Antibody variants against UPF0248 protein YN1551_2990

The surface this antibody Fv covers on Saccharolobus islandicus UPF0248 protein YN1551_2990 is a set of strands bearing tyrosines and aliphatic side chains, bordered by loops with several acidic residues.

Target: MKIKDAVNMIRWEYREKIDDYVIIIIDRLTENGLKEISFSELDAVDNNYLYLKSEENTVIPLHRVLMIKRKSDNALIWKR

Starting antibody: VH: QVQLVQSGAEVKKPGSSVKVSCKASGYTFHLRIISWVRQAPGQGLEYLGYITPDDGTTNYNDKFKGRVTITADKSTSTAYMELSSLRSEDTAVYYCARSDRYGGFKGFRVWGQGTMVTVSS VL: DVVMTQSPLSLPVTLGQPASISCRSSQSLTLDVGLTVLYWFQQRPGQSPRRLIYKVSNDNSGVPDRFSGSGSGTDFTLKISRVEAEDVGVYYCMQSLQSPPTFGQGTKLEIK

In silico complex, binder last:
Amino acid sequence: MKIKDAVNMIRWEYREKIDDYVIIIIDRLTENGLKEISFSELDAVDNNYLYLKSEENTVIPLHRVLMIKRKSDNALIWKR
Amino acid sequence: QVQLVQSGAEVKKPGSSVKVSCKASGYTFHLRIISWVRQAPGQGLEYLGYITPDDGTTNYNDKFKGRVTITADKSTSTAYMELSSLRSEDTAVYYCARSDRYGGFKGFRVWGQGTMVTVSS
Amino acid sequence: DVVMTQSPLSLPVTLGQPASISCRSSQSLTLDVGLTVLYWFQQRPGQSPRRLIYKVSNDNSGVPDRFSGSGSGTDFTLKISRVEAEDVGVYYCMQSLQSPPTFGQGTKLEIK
Repeated sequence: MKIKDAVNMIRWEYREKIDDYVIIIIDRLTENGLKEISFSELDAVDNNYLYLKSEENTVIPLHRVLMIKRKSDNALIWKR
Repeated sequence: QVQLVQSGAEVKKPGSSVKVSCKASGYTFHLRIISWVRQAPGQGLEYLGYITPDDGTTNYNDKFKGRVTITADKSTSTAYMELSSLRSEDTAVYYCARSDRYGGFKGFRVWGQGTMVTVSS
Repeated sequence: DVVMTQSPLSLPVTLGQPASISCRSSQSLTLDVGLTVLYWFQQRPGQSPRRLIYKVSNDNSGVPDRFSGSGSGTDFTLKISRVEAEDVGVYYCMQSLQSPPTFGQGTKLEIK
């Protein structure tokens, strides 16, 4: 499954629990090289970018997405 | 508190170069990109380019191709813009501005105070 | 380059009255996913620009609620519901969907 389709599936199917889902991106500037993006911060996704609601982070390239996790049980939902 | 503090005003002769500094504070310097924008007296705003301080990647407006060089020093949290082969039409206030790290859309959320560069013979 | 065209270029307004500034882009700023990427900046006399609005209608933190943005596609509007003395300055729209980012010519707001 492509990352765009996985993101859209989660946004549609888990809308009522969307705060429990996070996108993990590669971010070599953090202590552990990873950054967590809540699905609640997400405006949209296309073939190239995640589009965020935040005025600080407008877009994130999809090639930086490593995995999607559920926070409540740490389940791996999607992996690159 | 996020701040971008720029170097002082400069007067230059045509054909010379100018290098403007932009010191960042209040955030982790390499986590955001620094862009440069200028404004000629009584005129609008014009984009010059950006640098990604974490790896030194730059992008320049083609209008300034070959004349602009943007650099960054992570150890001092300072970005620099150098413009060469100066002409009188390069007289402007030069601003640094911060945007998100990931490229795409340059939102210019935080601005420096500006540096007046005057080019006169 | 995407051309951004503002109107009016000069806008005298009576204190307490509304103001409206138009911005038109030469290309649509609306992405296929339905998001529109348009910014508004305020530059007070002698100061650097300050971002007021991102993504057409989202106020930056610290921006008074009398400022609002609207529009889509190629036509955008910045409104000030009740002009105050501190609102004097030049207002710019900007796109950064296409490289290079480009600004409108500016609209100079003055109290008459």

Every structure and change in binding described here is predicted rather than measured. Numbering is sequential along each chain. Antibody residues are marked heavy or light, and unmarked residues are the target's.

Initially, heavy R32, heavy R98 and heavy R109 form salt bridges with E56, heavy Y102 lies against I60, P61 and R64, and heavy F105 joins light CDR1 around Y51.

1. With heavy H30I + heavy G104K + heavy G107S in place, the model appears to outbind the starting antibody. Both CDR3 glycines made little contact, whereas heavy K104 rests on Y49 and V59, and heavy S107 meets N57. Heavy I30 touches L29, as the histidine did. Elsewhere, heavy D54 gains a salt bridge to R28, and heavy Y102 loses its hydrogen bond to D27. Added packing plausibly helps, though no mutation is isolated. All three carry forward.

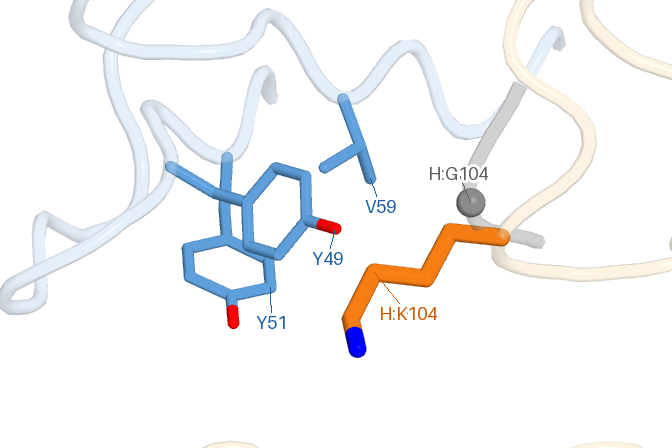
Heavy G104K beside Y49, Y51 and V59, with the old side chain gray, the new one orange and target residues blue. Throughout, dashed lines are the polar contacts of just the one model drawn; the description keeps to bonds found in a majority of the models.

2. The short version for heavy D54E + heavy D100S + heavy R101N: likely no change in predicted binding from the best design so far. Heavy E54 preserves the salt bridge to R28. Heavy S100 gives up the aspartate's hydrogen bond to T58, and heavy N101 loses the arginine's salt bridge to D27. Either those bonds add little or new packing, such as heavy F105 on T58, compensates. The mutant is set aside.

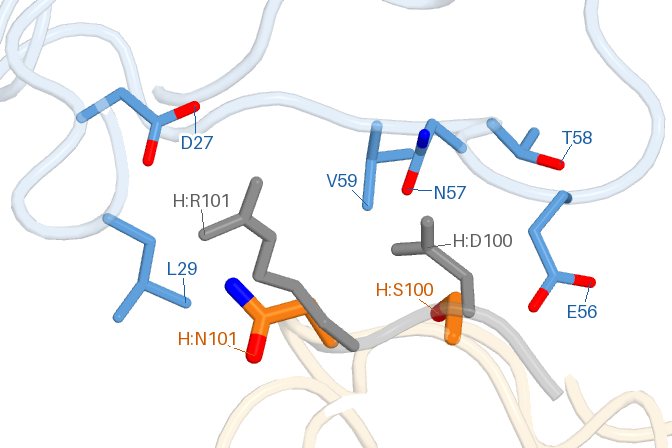
Heavy D100S + heavy R101N with D27, L29, E56 and T58.

3. With heavy D100K + heavy K104P + light N60S installed, the antibody is expected to prove a far inferior binder. The original residues touched T58, the Y49 and V59 patch, and marginally E55, respectively. The mutant cannot be placed reliably, so its contacts are unknown. Charge reversal or a proline constraining heavy CDR3 could be responsible.

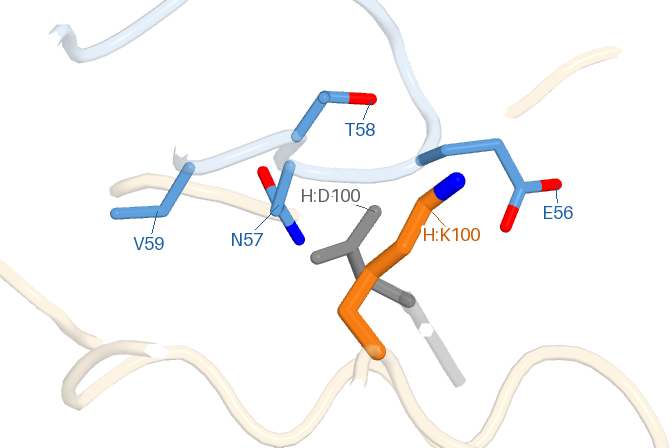
Heavy D100K near E56, N57, T58 and V59.

4. Once heavy D54E + heavy R101I + light V33F are made, the antibody is predicted to grip far more loosely than the best design so far. No dependable complex emerges. Heavy I101 cannot form a salt bridge with D27, although mutant 2 tolerates that loss and also contains heavy E54. Suspicion therefore falls on the branched isoleucine itself, or on light F33 crowding the valine's place against A44 and D46.

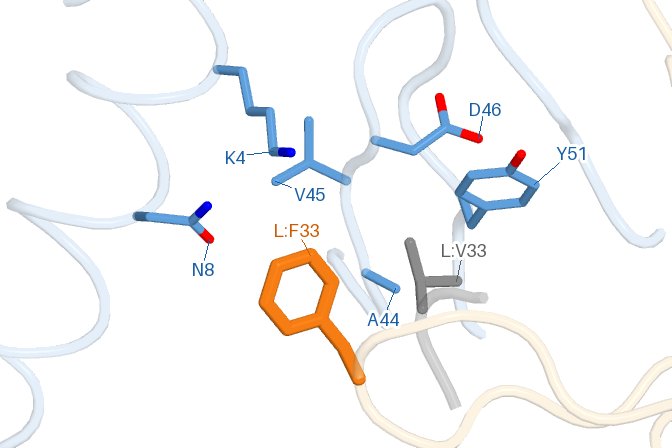
Light V33F near A44, V45, D46 and Y51.

5. Modeling suggests that, with heavy L31S + heavy K104P + light V33Y, the antibody loses much of its affinity. Heavy L31 lay against L29, heavy K104 against Y49 and V59, and light V33 against A44 and D46. Their replacements have no trustworthy arrangement. The proline and the large aromatic echo mutants 3 and 4, but their effects cannot be separated.

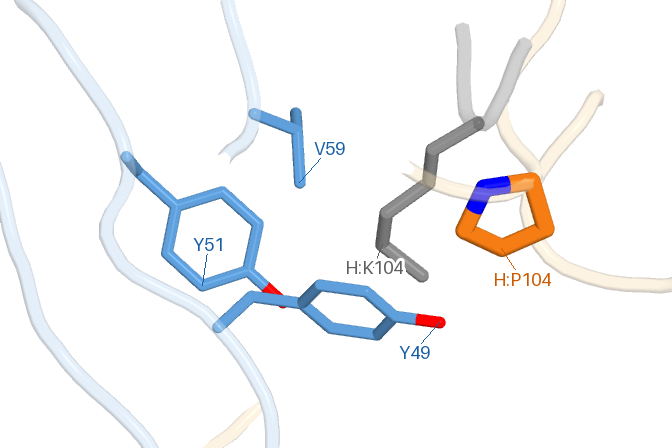
Heavy K104P beside Y49, Y51 and V59.

6. With heavy K104E + light D59Y + light S61H in place, the model appears to fall far short of the best design so far. Its binding geometry is uncertain. Light D59 only grazed E55, but light S61 hydrogen-bonded to it, and histidine may not fit there. Replacing the lysine on Y49 and V59 with glutamate also brings negative charge toward an acidic target, another possible cost.

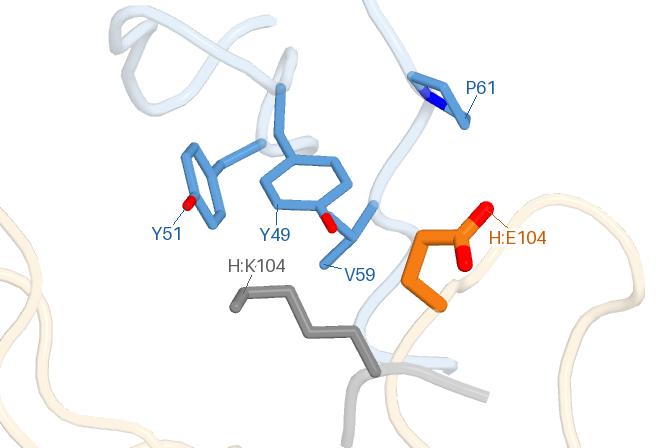
Heavy K104E with Y49, Y51, V59 and P61.

7. The short version for heavy D100A: predicted binding is likely unchanged. Alanine loses the hydrogen bond to T58 but still touches that residue, and E56 too. Heavy D54 and heavy R101 gain contact with L29, while heavy Y102 leaves I60 and P61. As in mutant 2, the carboxylate seems dispensable. The best design so far keeps its aspartate.

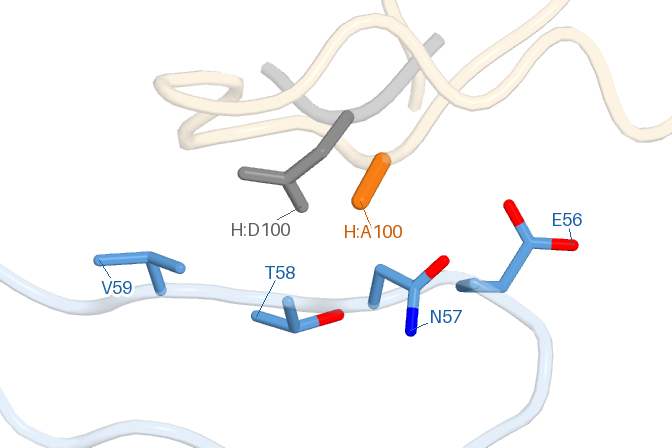
Heavy D100A near E56, N57, T58 and V59.

8. With light V33D installed, the antibody is expected to prove an inferior binder. Valine offered a compact nonpolar surface to A44 and D46. Aspartate is costly to remove from water and could repel D46, though this remains an inference without a reliable structure for the mutant.

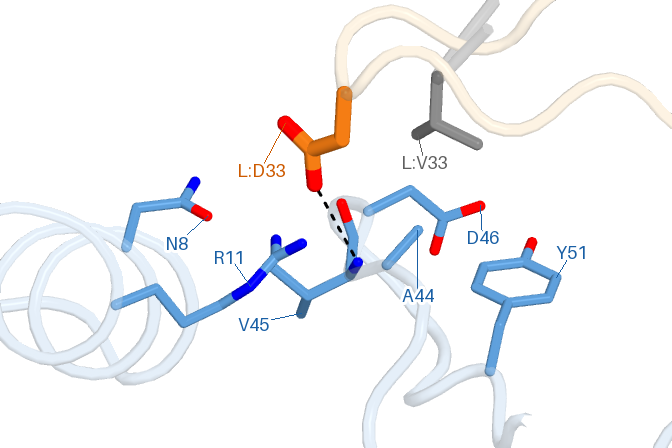
Light V33D near A44, V45, D46 and Y51.

9. Once heavy L31S + heavy R32Y + light V37F are made, the antibody is predicted to grip more tightly than the best design so far. Light F37 reaches Y51 and N57, where valine made no lasting contact. Heavy Y32 replaces a salt bridge to E56 with packing, and heavy S31 largely lets go of L29. Heavy F105 also gains a backbone hydrogen bond to N57. The new rings may fill space well enough to outweigh the losses, but the gain belongs to the set, and all three carry forward.

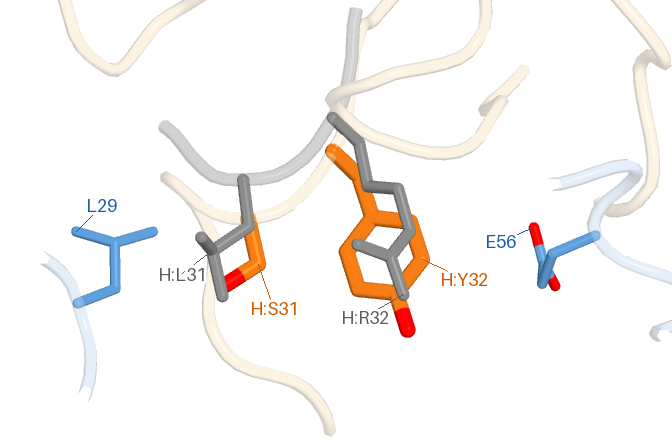
Heavy R32Y + heavy L31S with L29 and E56.

10. Modeling suggests that, with light D59R, the antibody gains further affinity. Both aspartate and arginine merely brush E55, although neighboring light N60 now settles against it. Direct contacts explain little here, and longer-range attraction to the acidic loop is a reasonable interpretation. This mutation is kept.

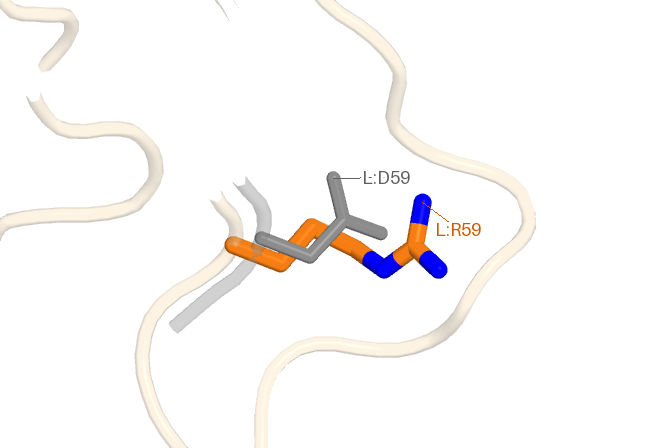
Light D59R, with no target residue close enough to be drawn.

11. With heavy K104P + heavy F105L + light V33F in place, the model appears to underperform the best design so far by a wide margin. No convincing bound structure is found. The mutations replace the lysine on Y49, the ring on Y51 and V59, and the valine on A44 and D46. Losing aromatic packing may hurt, but the other two mutations have each accompanied large predicted losses already.

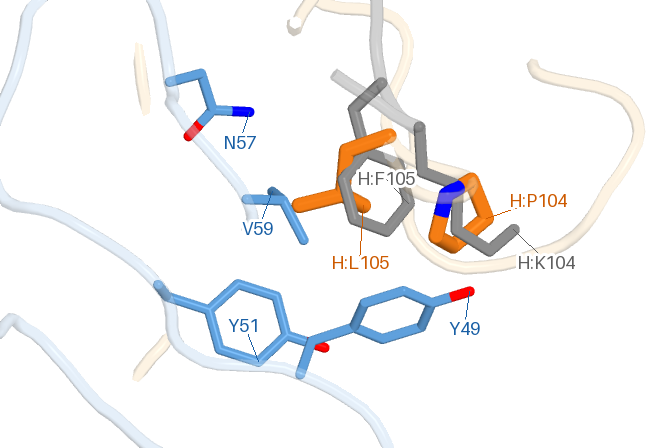
Heavy F105L + heavy K104P beside Y49, Y51, N57 and V59.

12. The short version for heavy D100T + heavy R109N + light Y54L: likely worse binding, by prediction. Heavy T100 maintains contact with T58. Heavy N109 offers a hydrogen bond to E56 where arginine formed salt bridges with both E55 and E56. In the framework, light L54 keeps the tyrosine's contact with E55 but loses target S54. Weaker charge pairing and reduced coverage of this loop are both plausible causes.

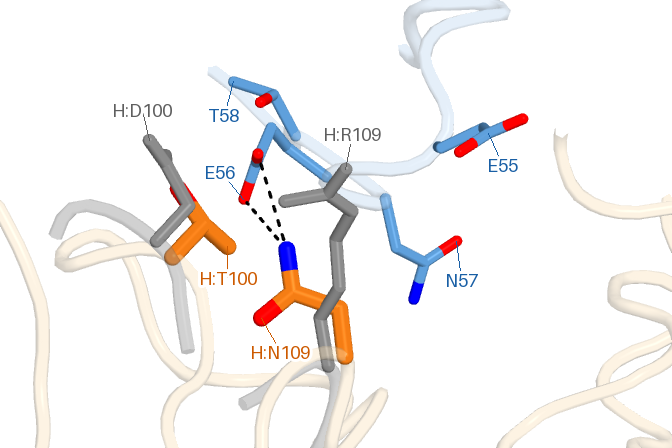
Heavy D100T + heavy R109N with E55, E56, N57 and T58.

13. With heavy D54N + heavy R101P + light N60S installed, the antibody is expected to prove a poorer binder. Heavy N54 loses the salt bridge to R28, heavy P101 loses both the bridge to D27 and contact with L29, and light S60 scarcely reaches E55, which asparagine touched. Since mutant 2 does without the D27 bridge, the combined losses or proline's backbone restriction seem likelier explanations than that bond alone.

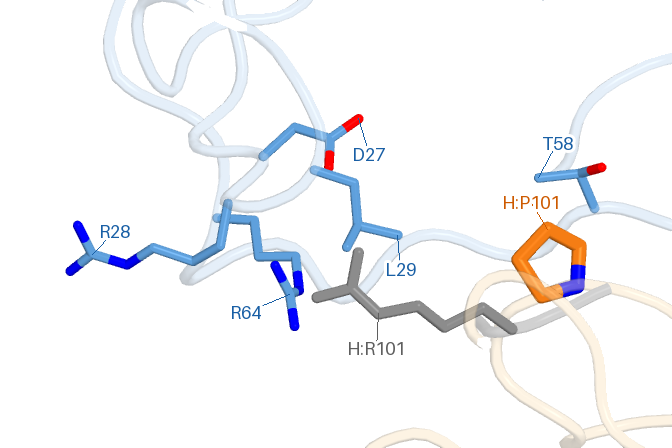
Heavy R101P with D27, R28, L29, T58 and R64.

14. Once heavy D100R is made, the antibody is predicted to grip more loosely than the best design so far. Arginine keeps contact with T58 and adds E56, but sits near positively charged K35. Heavy R101 loses D27 and L29, and heavy Y102 loses I60. Despite new hydrogen bonds elsewhere, repulsion and bulk apparently unsettle a position that accepts alanine.

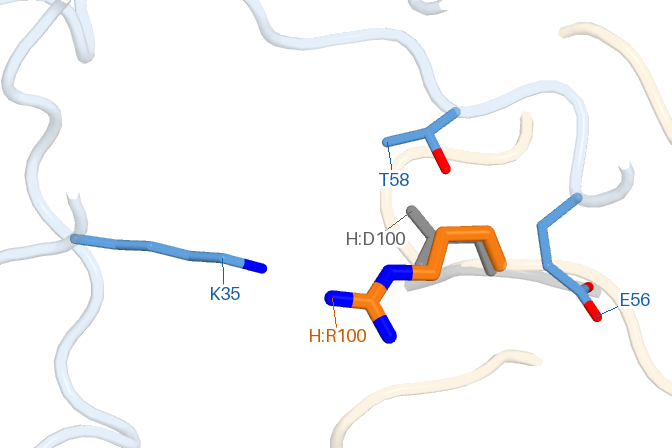
Heavy D100R near K35, E56 and T58.

The best design overall is mutant 10, carrying heavy H30I + heavy L31S + heavy R32Y + heavy G104K + heavy G107S + light V37F + light D59R. It is predicted to bind far better than the start, with moderate confidence in the modeled interface.

Final antibody: VH: QVQLVQSGAEVKKPGSSVKVSCKASGYTFISYIISWVRQAPGQGLEYLGYITPDDGTTNYNDKFKGRVTITADKSTSTAYMELSSLRSEDTAVYYCARSDRYGKFKSFRVWGQGTMVTVSS VL: DVVMTQSPLSLPVTLGQPASISCRSSQSLTLDVGLTFLYWFQQRPGQSPRRLIYKVSNRNSGVPDRFSGSGSGTDFTLKISRVEAEDVGVYYCMQSLQSPPTFGQGTKLEIK

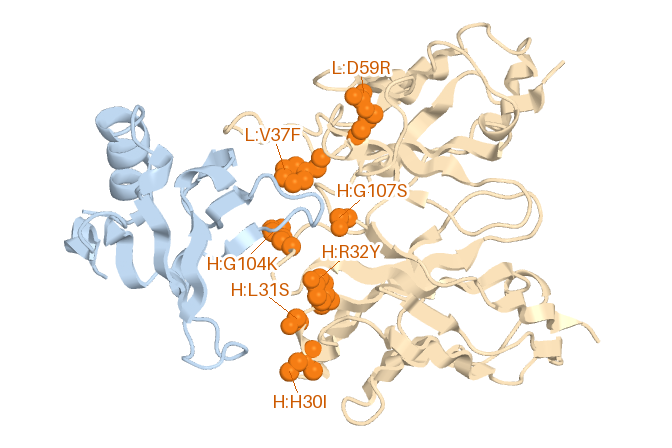
The final complex, with the target pale blue, the antibody pale orange and side chains that differ from the start as orange spheres.

The predictions favor positive charge facing the target's acids: heavy R98 at E56, heavy R109 at E55 and E56, light K55 at D43, and light R59 near E55. Only the last is tested alone. Across the strands and N57, they favor a combination of aromatic rings (heavy Y102, heavy F105 and light F37), aliphatic packing (light L31, light V33 and light L35), and the added reach of heavy K104 and heavy S107. Heavy I30, heavy D54 and heavy R101 cover the loop from D27 to L29 with nonpolar contact and complementary charges.

Heavy position 100 tolerates a small neutral side chain, but the predictions disfavor arginine there, as they do aspartate at light position 33. On the less direct evidence of combined mutations, they also disfavor large aromatics at light position 33, proline at heavy positions 101 and 104, glutamate at heavy position 104, and loss of heavy R109.